Student: The target is ribonuclease VapC from Cyanophyceae.

Target sequence: MKYLLDTNVCIKYLNEDLIIRRKLENTDLEDIAVCSVVKLELFYGAMRSDNPDQVWEKVKQFLEVFISLPLDDISALNAGKIRAQLANLGTPIGYNDLLIASIALSHDLILVTHNTKEFARVEGLKIEDWEIEAHIPHKRRIKK

Starting binder: QSIREEQKELLREIIRLLRRRARRRGSRSRRGRRLSRAVMILFFEFIRIQSSGSEDSEKSESLLEKLRSALQYAKEEEQ

Backbone model:
């Protein structure tokens, strides 16, 4: 288990973004996690959509593929540390982003997000932006 | 409708076997990685067919056959 997906990455996949789709297709399923905070945001979005029943079922099927990490006690401790650090710097982040970052830290995961400026404020958080890294394989071999 | 439900059941079973294997071994194998990537591709195909309101019986049957093969492959890895 290597990656934690943020909410916007999940939304882009569900909207058939080609860059995100290709990146997920080339990543081992066992390496990908979601968390309960991302689930909250996706199901909230489904219930606010023009077609709640259809979108809800699509979200549910998508989320069943991945391991889901809870906001547990270790993540709560990390959330407290992050919140204090950012308050001392005068640079707070959103509460849901705080909780997502804390879960990633508690499991030593790379957070996959395009919101790199906000999450870069979190000390020790590993970040990848798949919307800018999708076209450059590390190996010189062409994957065809 | 029954094709779509069978596809969903097959996906759940394959994912369940893949996760059980990952817990037991604690590390990845070449065959496990191959299965994992195949599941991601088949899952994207399943979502696409469902979103289109799929009346294309050829695509639905082809996906069903691929899922049955992936399940058999996953069961052989388990044993």

Tutor: All the structures and binding effects here are computed estimates that experiments would have to confirm.

Student: Which direction does predicted binding move with A22->G + I47->Y?

Tutor: Downward, so the starting binder remains the working design. Its A22, in the first helix, rests against target E30, while I47, in the second, grazes target K58 and Q61. The mutant has no reliable pose to inspect. Glycine may loosen the helix, or tyrosine may be too bulky.

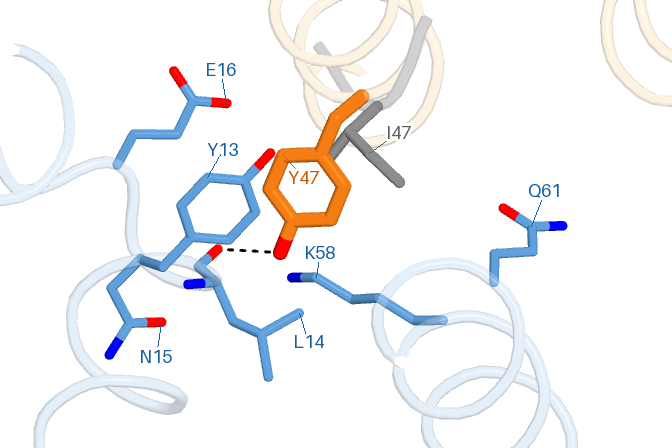
I47->Y near target K58 and Q61, with the old side chain gray, the new one orange and target residues blue. Here and below, any dashes link polar atoms that lie close in one sampled model; the text goes by what most predictions agree on, which may be fewer bonds.

Student: Is M40->I + F43->W worth synthesizing for tighter binding?

Tutor: Probably not; predicted binding looks unchanged, and neither change is kept. Both sit in the second helix. Position 40 retains target L24 and L29 but trades F66 for E25. Tryptophan at 43 retains target Q61, F62 and V65, loses Y13, and hydrogen bonds to the Q61 backbone. The gains and losses may cancel.

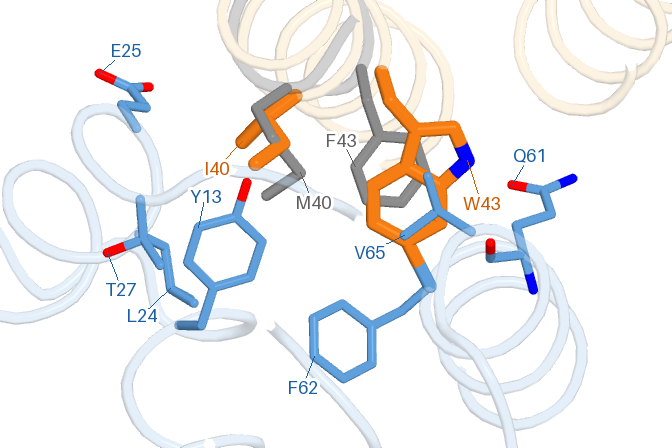
M40->I + F43->W with target Y13, L24, E25, Q61, F62 and V65.

Student: True or false: K8->H + F44->L costs the binder some predicted binding.

Tutor: False; it is predicted to gain, and becomes the working design. In the first helix, K8's salt bridge to target E57 gives way to histidine lying against target Q61 and hydrogen bonding to E64. Leucine at 44 covers target Y13 and R21 as phenylalanine did, and the backbone of binder M40 gains a hydrogen bond to that Y13. A smaller side chain may let the helix settle, but either change could be responsible.

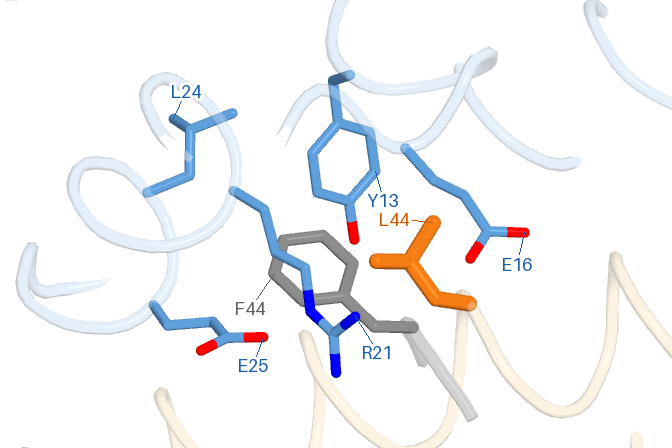
F44->L beside target Y13 and R21.

Student: Is the I15->V mutant expected to be a stronger binder?

Tutor: Yes, it is predicted to be much stronger, and it becomes the working design. In the first helix, I15 packs against target L29 and V65, whereas valine only brushes E64. The binder shifts, bringing its L18 onto target V65, A22 onto L29 and R37 onto N26, although H8 loses its contacts and R12 its salt bridge to target E64. Trimming one carbon apparently allows a better seating overall.

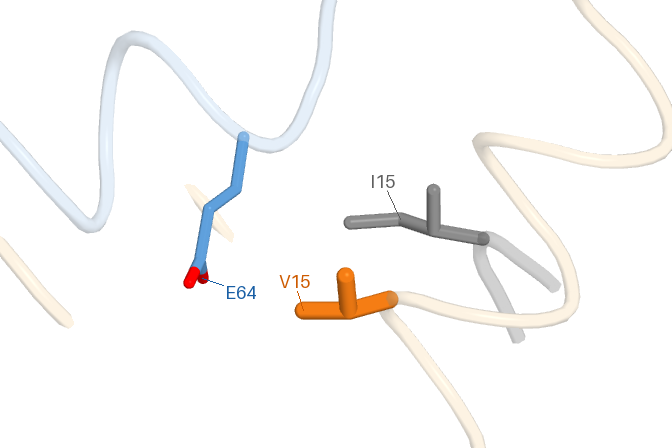
I15->V near target E64, with the old binder laid onto the new pose.

Student: Does S36->Y + I41->E bind less or more avidly than the working design?

Tutor: Far less avidly, by prediction, so it is dropped. In the second helix, S36 fits against target L29 and hydrogen bonds to E30, and I41 leans on target E25. No dependable pose emerges for the mutant. Tyrosine may overcrowd the serine's space, and glutamate would bring negative charge up to an acidic residue.

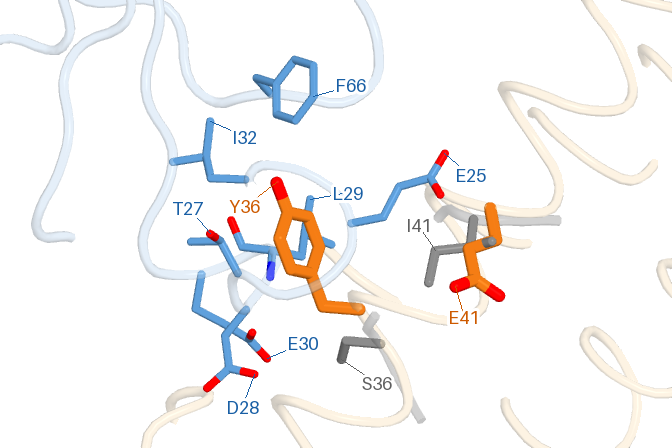
S36->Y + I41->E laid onto the earlier pose, near target E25, L29 and E30.

Student: Does L18->E + R33->H + S51->P damage the interface?

Tutor: Yes, predicted binding suffers badly, and we keep the working design. L18 covers target L29 and V65, R33 forms salt bridges with target D28 and D31, and S51 meets target Q54 and K58. The mutant's placement is uncertain, and each change is suspect: glutamate puts charge on a greasy patch, histidine is short and mostly neutral, and proline disrupts helices.

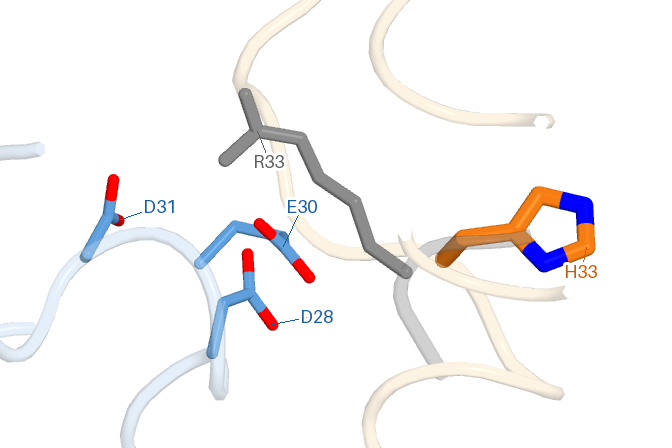
R33->H near target D28, E30 and D31.

Student: Which way does binding move with L44->F + S51->T?

Tutor: Sharply downward in the model, so both are discarded. L44 sits against target Y13 and F62; phenylalanine keeps Y13 but reaches E16 and R21 in place of F62. Threonine at 51 hydrogen bonds to target K58 and gives up serine's backbone bond to Q54. The binder shifts, taking L18 off target V65, and A22 and S36 off L29. The added bulk may undo the earlier seating.

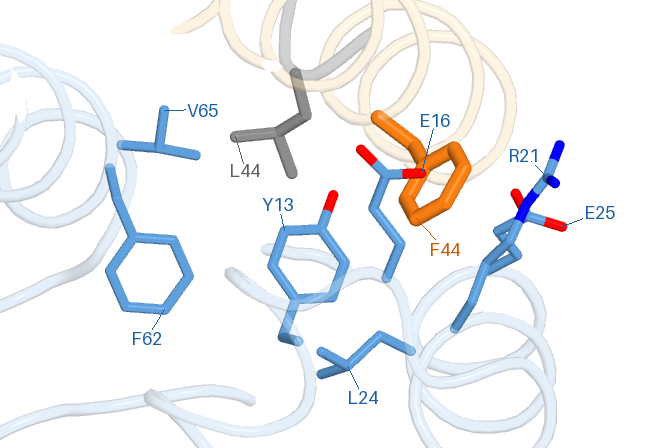
L44->F among target Y13, E16, R21 and F62.

Student: Would L11->V + R48->I + S52->R be worth making?

Tutor: Yes, likely; predicted binding improves, and this is the new working design. R48 lies close to target R21, positive against positive. Isoleucine removes that pairing and packs against target Y13 and E16. Where S52 has no stable contact, arginine forms a salt bridge with target E16. V11 merely grazes target Q61, with L11 making no lasting contact. Relocating the positive charge plausibly helps, though the changes are not separated.

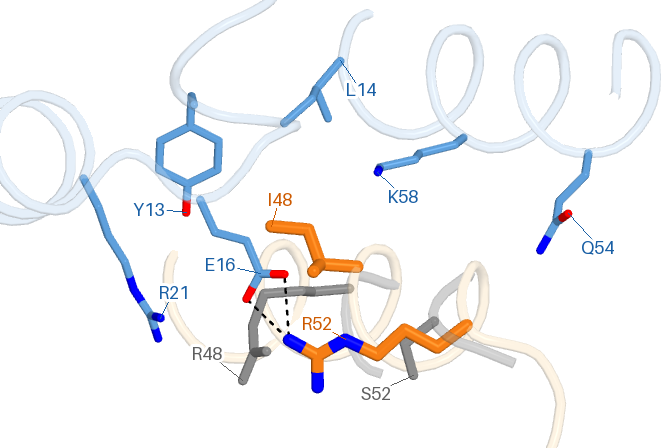
R48->I + S52->R with target Y13, E16 and R21.

Student: True or false: R23->Q + R33->Y gives up some binding.

Tutor: True, a large loss is predicted, and both arginines stay. R23 hydrogen bonds to the backbone of target F66 and touches I67, while glutamine holds neither. Tyrosine at 33 still rests on target E30 but cannot replace the salt bridges to D28 and D31. That acidic stretch seems to want a positive partner, although the loss at 23 may matter too.

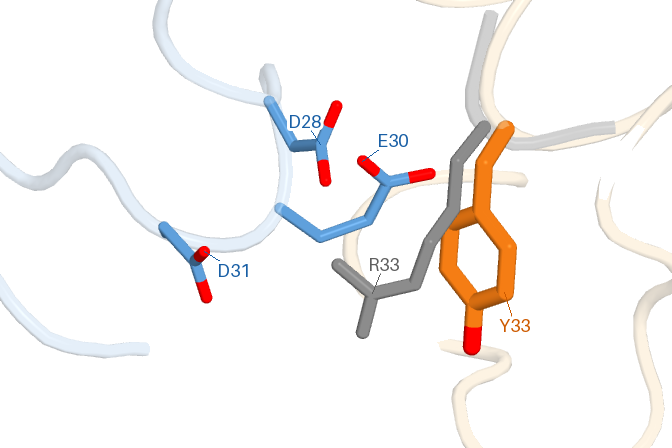
R33->Y beside target D28, E30 and D31.

Student: Is V15->N + A22->M a stronger binder?

Tutor: No, it is modelled as weaker and set aside. Asparagine replaces V15's packing on target E64 with a hydrogen bond. Methionine at 22 leaves target L29 for E30 and I67, and binder R23 loses its hold on I67. Small nonpolar side chains may suit this face of the first helix better.

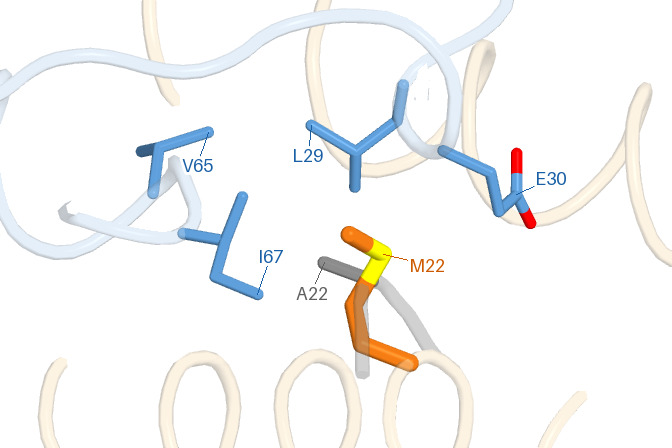
A22->M near target L29, E30 and I67.

Student: Would L18->V + F43->L bind less or more avidly than the working design?

Tutor: Much less avidly, the prediction says, so it is not kept. L18 spans target L29 and V65, but valine scarcely reaches L29. Leucine at 43 keeps target V65 and loses the ring's contact with Q61. Binder A22 also slips off target L29, and M40 off F66. Shrinking both side chains probably leaves the hydrophobic center underfilled.

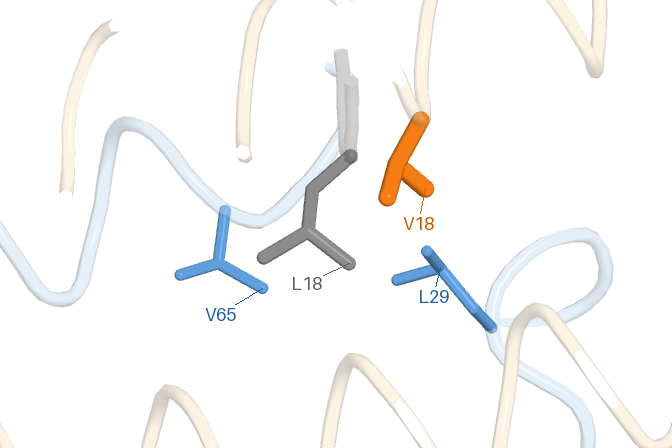
L18->V with target L29 and V65.

Student: Does I41->V + F43->Y harm the interface?

Tutor: No, it is predicted to benefit binding, and becomes the working design. Valine touches target E25 just as isoleucine does. Tyrosine preserves the ring's packing on target Q61 and V65 and adds a hydrogen bond to the Q61 backbone, while binder V15 gains target V65. The new bond is an appealing explanation, but tryptophan makes one too in a mutant with no predicted gain, and valine may contribute.

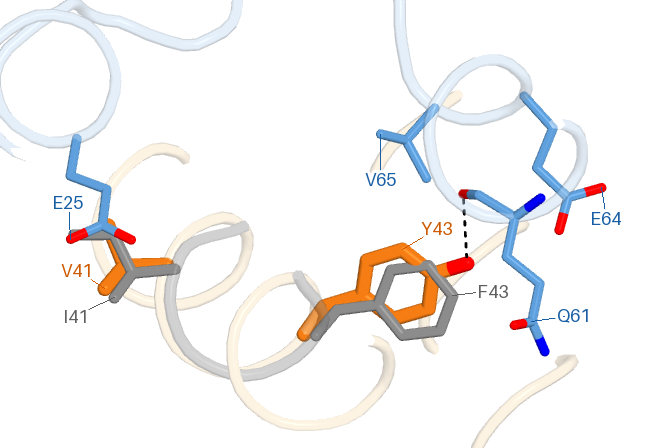
I41->V + F43->Y with target E25, Q61 and V65.

Student: Where does binding go with M40->I alone?

Tutor: Steeply downward in the prediction, so methionine stays. It reaches target L29, I32 and F66, whereas the shorter, branched isoleucine reaches only L29. Binder V15 and A22 also lose packing. Methionine's flexible length seems to suit this patch. The same change is tolerated alongside F43->W in the starting binder, so its cost apparently depends on the surroundings.

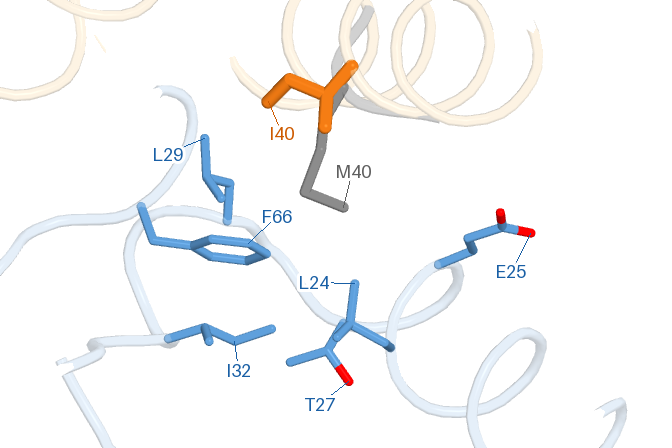
M40->I near target L29, I32 and F66.

Student: Is R37->H + I47->V worth synthesizing?

Tutor: No, it is predicted to bind more weakly, and we pass over it. R37 lies along target N26, T27 and D28, with a hydrogen bond to the N26 backbone and a salt bridge to D28. Histidine bonds to the target backbone at E25 and T27 but loses the salt bridge. Valine at 47 keeps target Q61 and loses F62. This pair alone cannot show which loss matters.

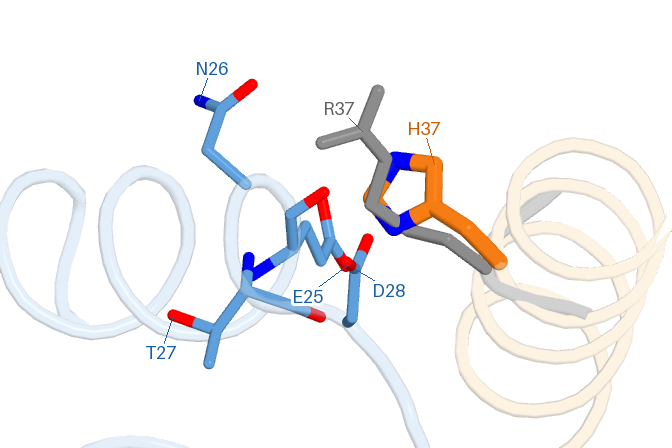
R37->H beside target E25, N26, T27 and D28.

Student: True or false: I14->S + I47->V sacrifices some binding.

Tutor: False; predicted binding is retained, though without a gain the working design stands. Binder position 14 has no steady contact with either side chain. V47 again lets go of target F62 while touching Q61, which suggests the F62 contact is dispensable at this position.

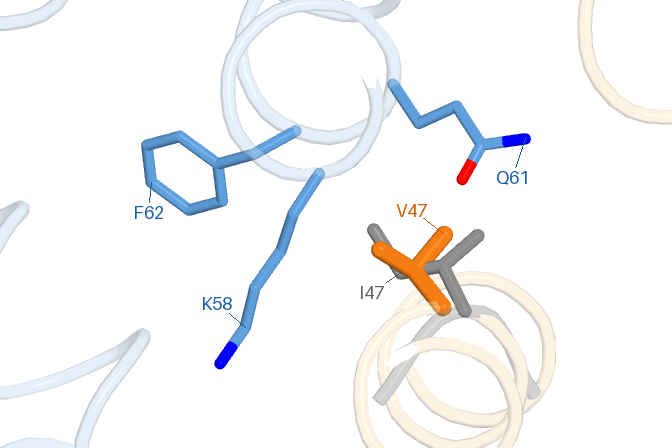
I47->V near target K58, Q61 and F62.

Student: Is I47->V + E78->A a stronger binder?

Tutor: No, it is predicted to bind about as well, and is not adopted. Position 78, in the binder's third helix, stays clear of the target before and after. Valine once more keeps only target Q61, further evidence that 47 tolerates slight trimming.

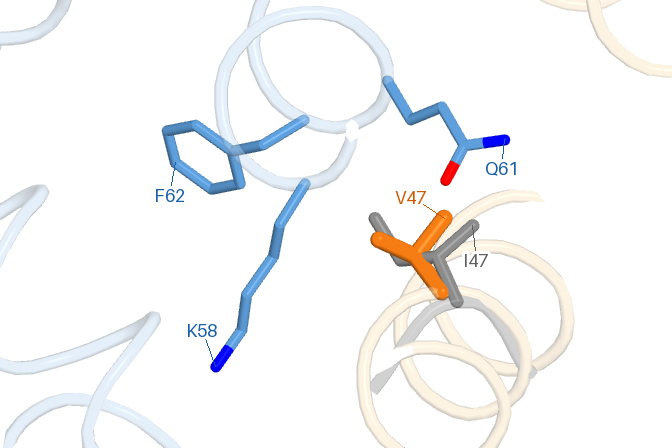
I47->V with target Q61 and F62.

Student: Does R37->H by itself bind less or more avidly than the working design?

Tutor: Less avidly in the model, so arginine stays. Histidine touches target E25 and N26 and bonds to the E25 backbone, but the salt bridge to D28 is gone. Binder R33 also loses packing on target D28, and S36 on L29. This change suffices to explain the earlier loss with I47->V, probably because histidine lacks arginine's reach and charge.

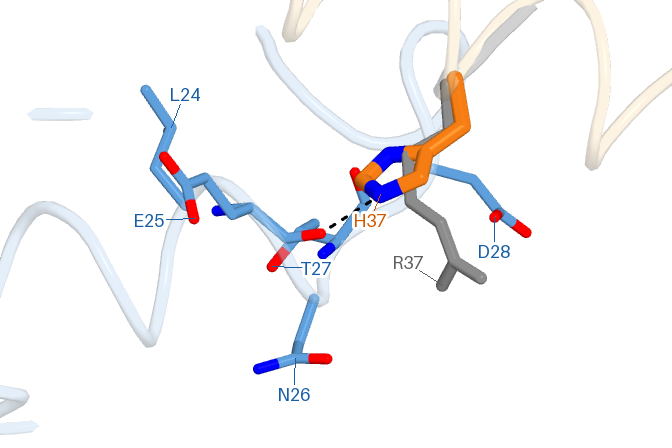
R37->H near target E25, N26 and D28.

Student: Does R37->H + E45->P + I47->V damage the interface?

Tutor: Yes, a severe loss is predicted, and it is rejected. H37 now has no stable contact. Proline packs against target R21, which E45 only skims, and V47 touches target K58 and Q61. The binder shifts, pulling L18 off target V65. Since the other two changes together cost less, proline likely adds the damage by distorting the second helix.

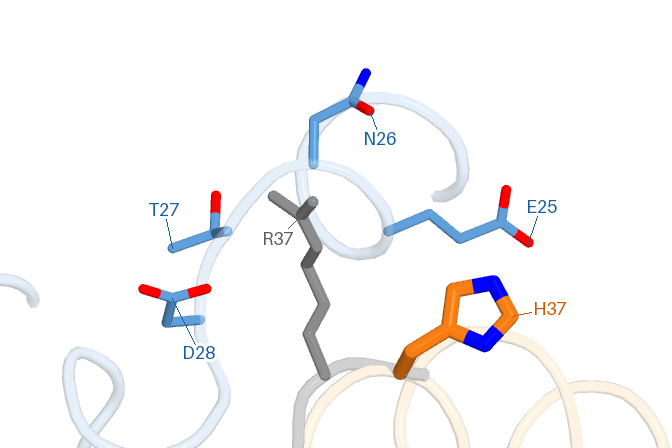
R37->H with target E25, N26, T27 and D28.

Student: Which direction does binding take with L18->Y + E45->R?

Tutor: Far downward, as computed, so neither is kept. Tyrosine loses leucine's packing on target L29 and V65, and binder A22 comes off L29 too. Arginine at 45 gains a salt bridge to target E25 but sits near the positive R21. Poor fit at 18 and repulsion at 45 could each contribute.

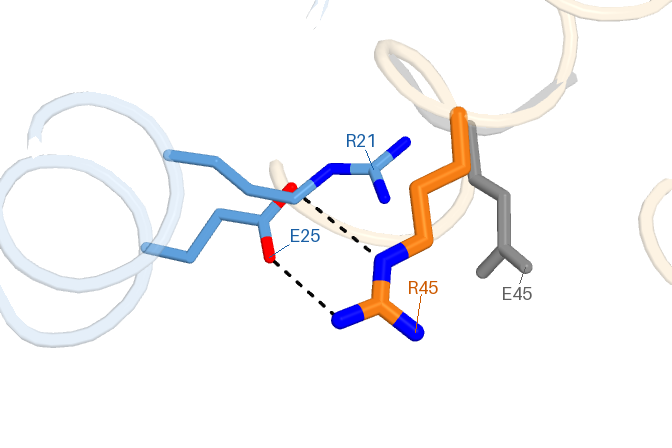
E45->R near target R21 and E25.

Student: Which design is best overall, and what does this target want?

Tutor: The best carries K8->H + L11->V + I15->V + I41->V + F43->Y + F44->L + R48->I + S52->R. It has a confidently modelled interface and is predicted to bind far better than the start.

Final sequence: QSIREEQHELVREIVRLLRRRARRRGSRSRRGRRLSRAVMVLYLEFIIIQSRGSEDSEKSESLLEKLRSALQYAKEEEQ

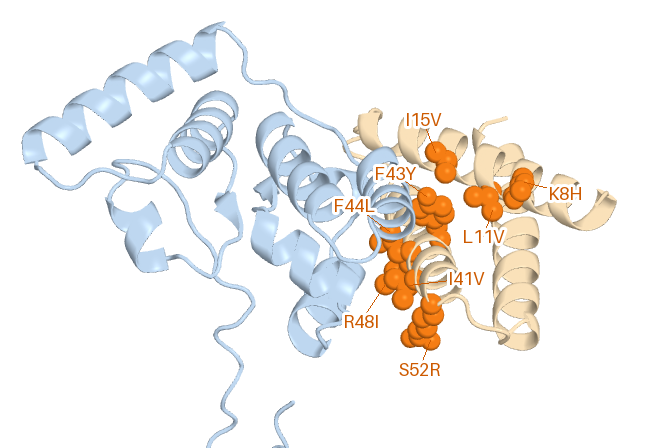
The final complex, with the target pale blue, the binder pale orange and side chains that differ from the start as orange spheres.

Tutor: The predictions favor well-fitted nonpolar side chains over target L29, I32, V65 and F66: a small valine at binder position 15, leucine at 18, alanine at 22 and a long methionine at 40. Along the second helix, they favor a small serine at 36, tyrosine at 43 against target Q61 and V65, leucine at 44 and isoleucine at 48 against target Y13, and modest aliphatic residues at 41 and 47. Arginines at 33 and 37 complement the acidic stretch from target D28 to D31, and another at 52 pairs with target E16.

They disfavor removing the arginines at 33 and 37, shortening 40, or putting proline in the second helix. On evidence from combined changes, they also argue against replacing L18, adding bulk at 22, 36 or 44, and placing positive charge near target R21 or negative charge near target E25.